Student: A phenylalanine on a target helix sits amid the binder's leucine, isoleucine and valine side chains. It belongs to a Fic/DOC family protein from Bacteroidota.

The target is: MFVTTKDGCIEYVAATPFEVPSEMDKLYTDLEILLNTELTISETFFFASMIHLVFVKIHPWNDGNGRSGRLFEKWFLAQKLGNKAWFVQSEKYYYTQHETYYSNIRALGLEYQDLDYSKALSFLLMLPKSVT

The starting minibinder is: QPPGRFEPLIRARAVIRRIVEEVEGEAKDPDDLIRTAQELVDEYKDSDPDAAEVALIAAVLLILDAIKLSQ

Modelled complex:
Amino acid sequence: MFVTTKDGCIEYVAATPFEVPSEMDKLYTDLEILLNTELTISETFFFASMIHLVFVKIHPWNDGNGRSGRLFEKWFLAQKLGNKAWFVQSEKYYYTQHETYYSNIRALGLEYQDLDYSKALSFLLMLPKSVT
Amino acid sequence: QPPGRFEPLIRARAVIRRIVEEVEGEAKDPDDLIRTAQELVDEYKDSDPDAAEVALIAAVLLILDAIKLSQ
């Protein structure tokens, strides 16, 4: 599936329909384990933003994948840090830094099967920057 | 059920924390942490995927700790 800008330019290529069920199962397994694992604050931010990034690269829904990824991120923060995490303005930060947001997602590569998560540093720092 | 994508990173947390503590113990200032974090990412980005991801998490943790020290 092609993920595009509103101008129709390709941002990246998501998982194929055949890959989506297994990729989502792996993500749900990760969520279960992480919810039951003690994490430091820094580790919590890392995994929250990784969950967000992995979700949008899978792109499992017809619409709302970006909103869902950001919601999963905030929800995970709230599970680990408490209800005050819901007041973090990370969604506003992603919105105002919209071009940087997609540029950081594209940095992992174009094709889903060739993704290089070692290129994710700039994306993974956006969540912490949104609160500092 | 299939193994999660993050399972190797979760299992490696003790090693990652030890790397972070060692780097932080030798660092002179927050810029030293940021520099070491960048070097870790650059050094391991062409390694096997698991090693590259371990380096990534260690680097993120170092930068987050440097940001706290700079505030």
């Amino acid at each position: 599936m092609f993920v595009t800008t509103k101008d129709g330019c390709i941002e990246y290529v998501a998982a194929t329909p055949f890959e989506v069920p297994s990729e989502m199962d792996k993500l749900y397994t990760d969520l279960e384990i992480l919810l039951n694992t003690e994490l430091t604050i820094s580790e919590t931010f890392f995994f929250a933003s990784m969950i967000h990034l992995v979700f949008v690269k899978i792109h499992p829904w017809n619409d709302g994948n970006g909103r869902s990824g950001r919601l999963f991120e905030k929800w995970f923060l709230a599970q680990k840090l408490g209800n005050k995490a819901w007041f973090v303005q990370s969604e506003k930060y992603y919105y105002t830094q919209h071009e940087t947001y997609y540029s950081n997602i594209r940095a992992l590569g174009l094709e889903y099967q060739d993704l290089d998560y070692s290129k994710a540093l700039s994306f993974l720092l956006m969540l912490p920057k949104s609160v500092t | 059920q299939p193994p999660g994508r993050f399972e190797p990173l979760i299992r490696a947390r003790a090693v990652i924390r030890r790397i972070v503590e060692e780097v932080e113990g030798e660092a002179k200032d927050p810029d030293d942490l940021i520099r070491t974090a960048q070097e870790l990412v650059d050094e391991y980005k062409d390694s096997d995927p698991d090693a590259a991801e371990v380096a990534l998490i260690a680097a993120v943790l170092l930068i987050l700790d440097a940001i706290k020290l700079s505030q």

How should I read each round?

Tutor: That residue is target F46. All structures and binding outcomes here are computed predictions, not measurements. Each round makes replacements in the baseline, the best binder so far.

Student: R5Y replaces a loop arginine that touches target V54 and Y117 and has a backbone hydrogen bond to D30. Is affinity gained or lost?

Tutor: Predicted affinity falls sharply. No reliable pose emerges, so contacts cannot explain why.

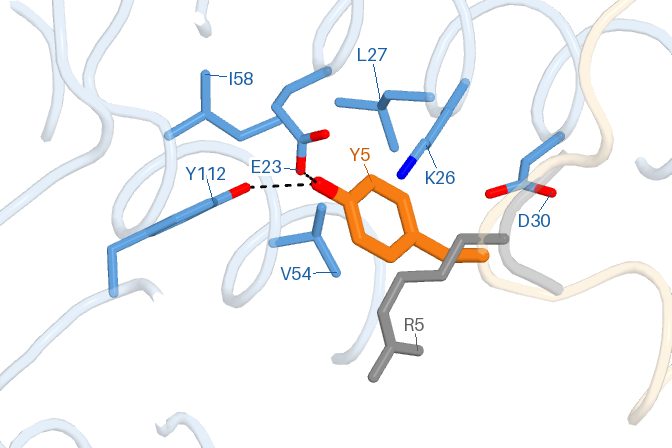
R5Y near target D30 and V54, with old side chains gray, new ones orange and target residues blue. Throughout, dashed lines are the polar contacts of just the one model drawn; the text goes by what most predictions agree on, which may be fewer bonds.

Student: R13E and L61H change a first-helix arginine grazing target E43 and a third-helix leucine against target S42 and E43. Tighter or looser?

Tutor: Far looser in the model, with no dependable placement. Glutamate might repel target E43, but either replacement could be responsible.

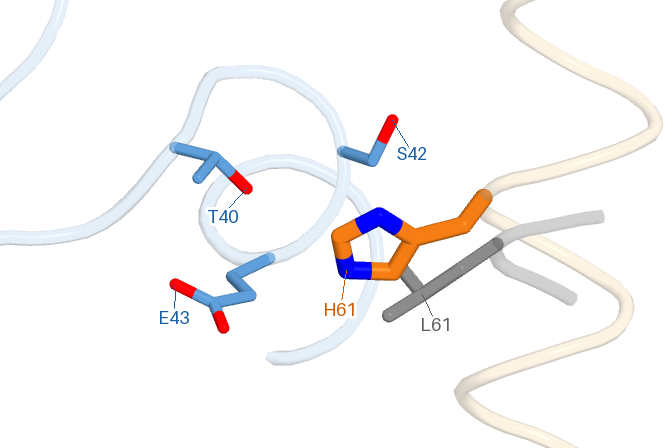
L61H beside target T40, S42 and E43.

Student: Binder F6, in the first helix, nestles against target D30, L34, F47, M50 and V54. Binder I57, in the third, meets target F46 and F47. Would F6E with I57L bind less well?

Tutor: Yes, far less well by prediction, and the pose is uncertain. A carboxylate probably suits that greasy pocket poorly, though I57L may contribute.

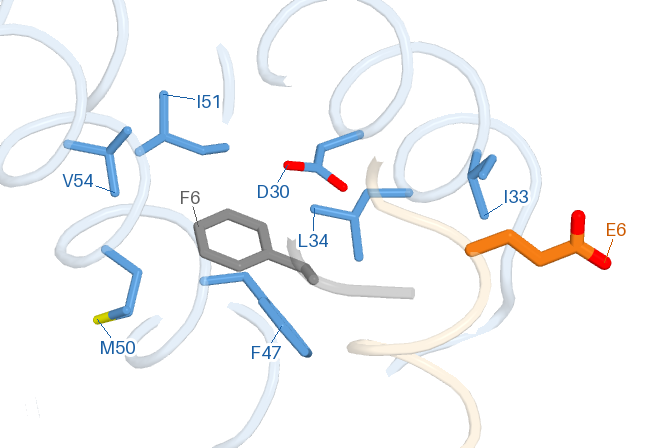
F6E, overlaid on the earlier pose, among target L34, F47 and M50.

Student: Does R5Y with F6R, changing that pocket's occupant and its loop neighbor, bind more strongly?

Tutor: No, it is predicted to be much weaker, without a credible pose. R5Y does that alone, so the effect of F6R is unclear.

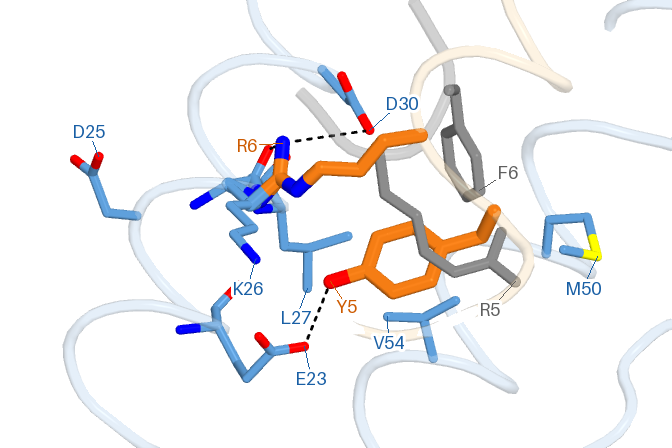
F6R and R5Y near target D30, M50 and V54.

Student: V41I changes a second-helix valine grazing target S118 and L121, and V60T a third-helix valine against target F46 and L124. What happens to affinity?

Tutor: It makes a large predicted gain, and this becomes the baseline. Binder I41 rests on target L121, while T60 keeps target F46. Binder L9, E53 and L56 pick up target F47, Y117 and F46, respectively. Isoleucine's extra carbon may fill a gap, but the credit cannot be divided.

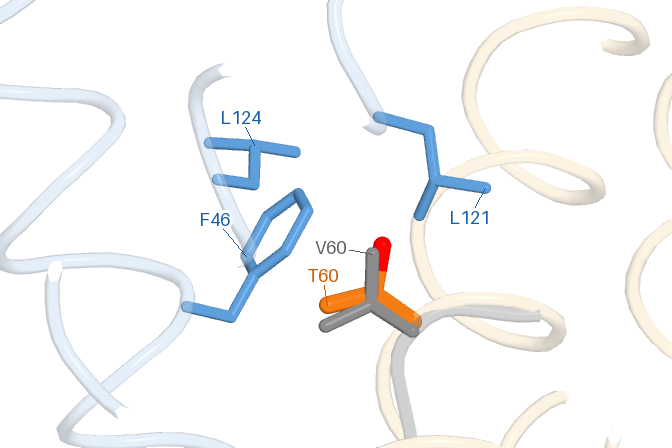
V60T beside target F46, L121 and L124.

Student: P3A alters a loop proline brushing target K26 and T29, and I57R the isoleucine on target F46 and F47. Is that tighter or looser?

Tutor: Much looser, as modelled. R57 finds no stable partner, and binder E53 and L56 lose their recent gains. Arginine may fit poorly against those rings, though P3A is not separated out.

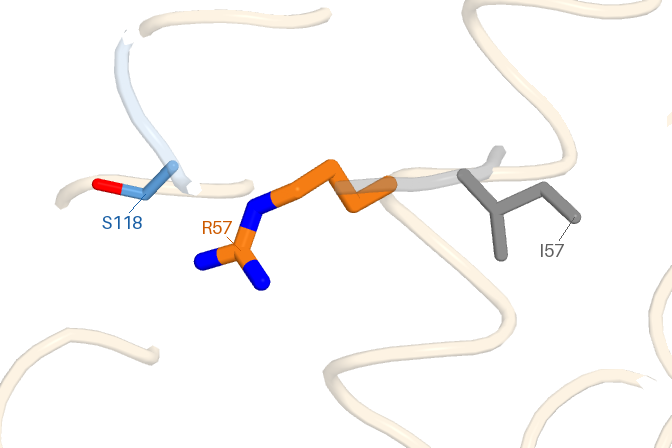
I57R near target S118, with the old binder overlaid on the new pose.

Student: Binder L56, in the third helix, lies against target F46, L121 and L124. Would L56D bind less well?

Tutor: Yes, predicted binding is far poorer. D56 merely grazes target S118. Aspartate is probably too short and too costly to strip of water for this hydrophobic patch.

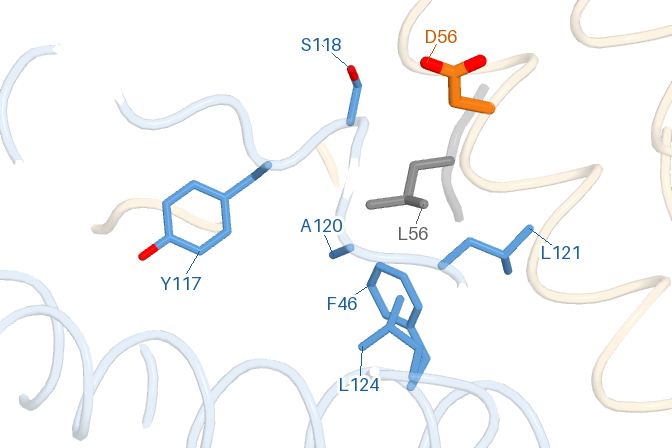
L56D among target F46, S118, L121 and L124.

Student: F6K replaces the pocket phenylalanine, and L69I a loop leucine with no lasting target contact. Is the pair stronger?

Tutor: No, far weaker in the prediction, with no trustworthy pose. Burying a charge is the likelier cause, though both changed together.

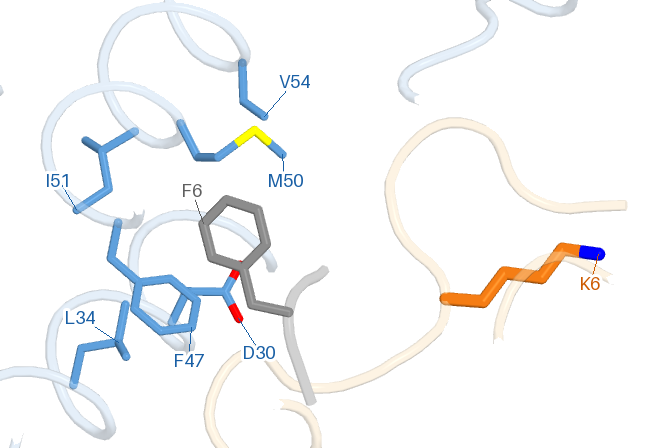
F6K, overlaid on the earlier pose, among target L34, F47 and M50.

Student: I57R and L61R replace the side chains covering target F46, F47, S42 and E43. Does affinity rise or fall?

Tutor: Computed affinity falls steeply, and the placement is unresolved. Having target E43 nearby apparently cannot compensate for two bulky charges replacing hydrophobic packing.

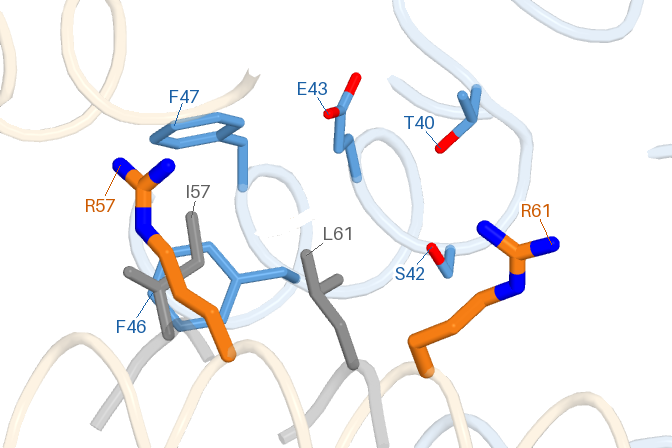
I57R and L61R near target S42, E43, F46 and F47.

Student: A52H enlarges a third-helix alanine that just reaches target S118. Tighter or looser?

Tutor: Far looser, by prediction. Histidine still only brushes S118, while binder R5 and E53 lose target Y117. Its bulk may nudge the binder out of position.

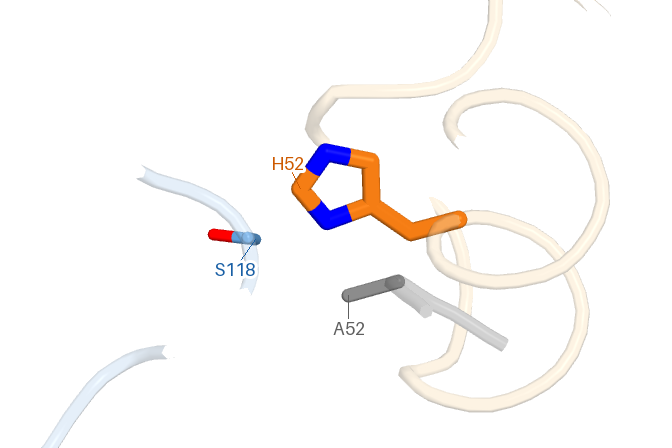
A52H beside target S118.

Student: Would F6M with L69F, again changing the pocket residue and the unengaged loop leucine, bind less well?

Tutor: Yes, much less well in the model. M6 reaches most of the same pocket and F69 stays unengaged, so the contacts explain little. Flexible methionine may be a poor substitute for a flat ring.

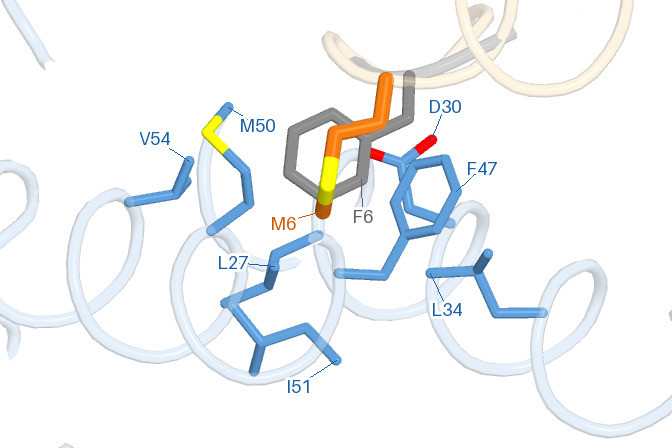
F6M among target L34, F47, M50 and I51.

Student: G4T changes a loop glycine skimming target K26, T29 and D30, and R5M the arginine on target Y117. Is this a stronger binder?

Tutor: No, it is expected to be far weaker. T4 hydrogen-bonds to target D30 and M5 touches target V54 and Y117, but binder L56 and I57 lose target F46 and F47, respectively. New loop contacts may come at the expense of central packing.

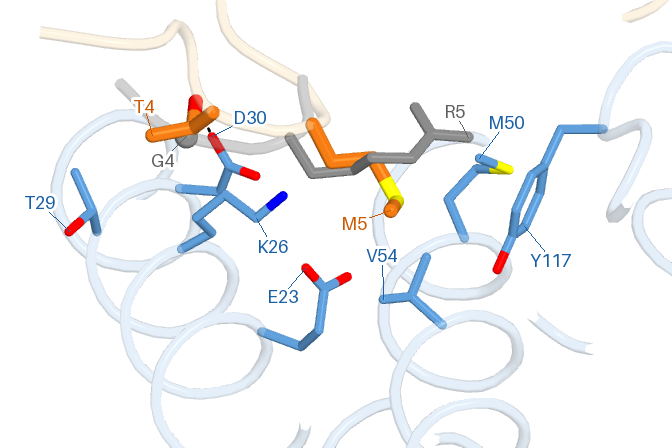
R5M and G4T near target K26, T29, D30 and Y117.

Student: I41S shrinks the binder isoleucine resting on target L121. Does it gain or lose affinity?

Tutor: It loses a great deal of predicted affinity. Serine scarcely reaches L121, suggesting that this position needs nonpolar bulk.

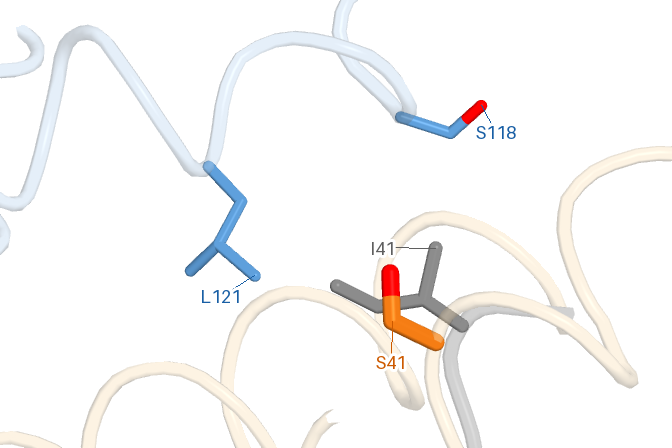
I41S beside target S118 and L121.

Student: In the third helix, A51E changes an alanine with no regular target partner, and E53L a glutamate against target Y117. Tighter or looser?

Tutor: Tighter in the model, and both join the baseline. E51 stays off the target, L53 lies on Y117, and binder R5 gains a salt bridge to target E23. Leucine may suit the tyrosine ring better, though its effect is not isolated.

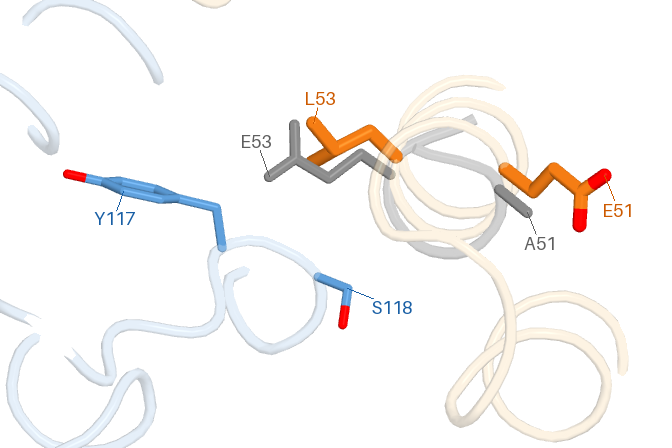
E53L and A51E with target Y117 and S118.

Student: Would I57K, replacing the isoleucine on target F46 and F47, bind less well?

Tutor: No, it is predicted to bind better, and it becomes the baseline. K57 keeps both rings and forms a salt bridge with target E43. Its carbon chain probably supplies the packing while its amine reaches the acid, a fit that arginine's broader tip may not manage.

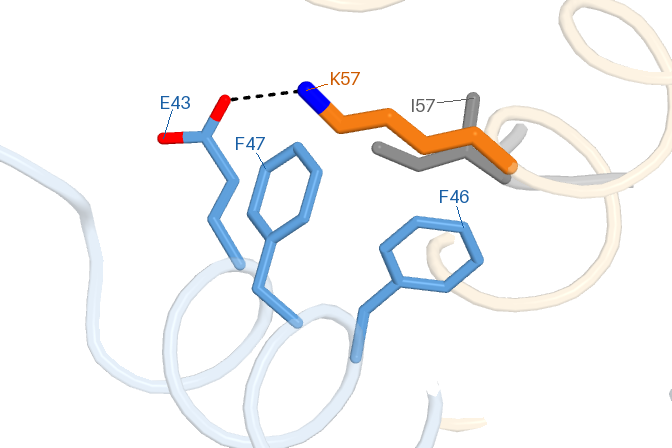
I57K beside target E43, F46 and F47.

Student: F6A trims the pocket residue, and K57F replaces the lysine paired with target E43. Is that stronger?

Tutor: No, weaker by prediction. A6 loses target F47, M50 and V54, while F57 keeps its packing without the salt bridge. Either loss could matter.

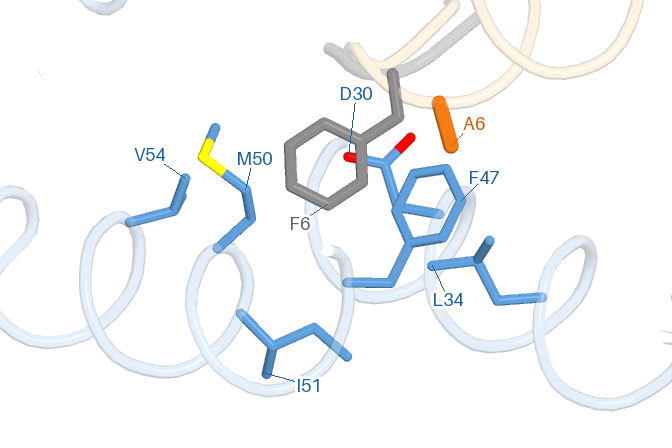
F6A among target L34, F47, M50 and V54.

Student: T60V changes the threonine on target F46, and S70Y a loop serine on the target's own I41. Is affinity gained or lost?

Tutor: Predicted affinity drops, although V60 adds target L124 and Y70 adds target F45. The contacts give no clear reason, but binder L56 does lose target F46 and A120.

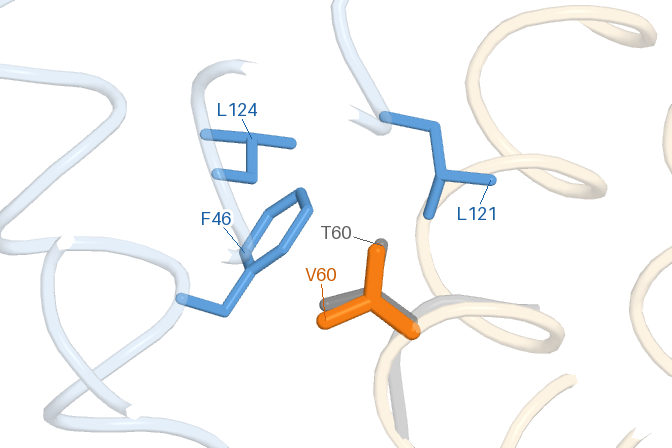
T60V beside target F46, L121 and L124.

Student: Which design is best overall?

Tutor: The one carrying V41I, A51E, E53L, I57K and V60T, predicted to bind far better than the start.

Its sequence is: QPPGRFEPLIRARAVIRRIVEEVEGEAKDPDDLIRTAQELIDEYKDSDPDEALVALKAATLLILDAIKLSQ

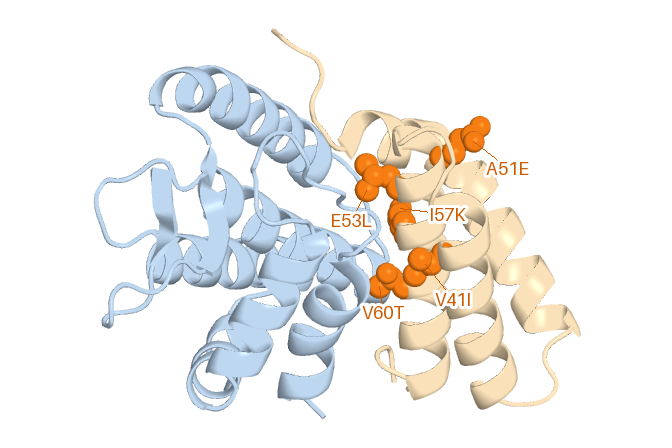
The final complex, with the target pale blue, the binder pale orange and side chains that differ from the start as orange spheres.

Student: What does this target want from a binder?

Tutor: The predictions favor a hydrophobic center with charged edges. Binder F6 fills the pocket lined by target L34, F47, M50 and V54. Binder L56 covers target F46, L121 and L124, and binder I41 supplies nonpolar bulk against L121. Binder K57 spans the target's F46 and F47 to reach E43, while binder R5 pairs with target E23. Leucine at 53 and threonine at 60 are favored too, though only on evidence from paired replacements.

They argue against aspartate at binder position 56, serine at 41, histidine at 52 and tyrosine at 5. Every variant that replaces F6 or puts arginine at 57 also fares worse, always alongside another change. Extra contacts at the rim appear to be a poor trade when packing on target F46 and F47 slips.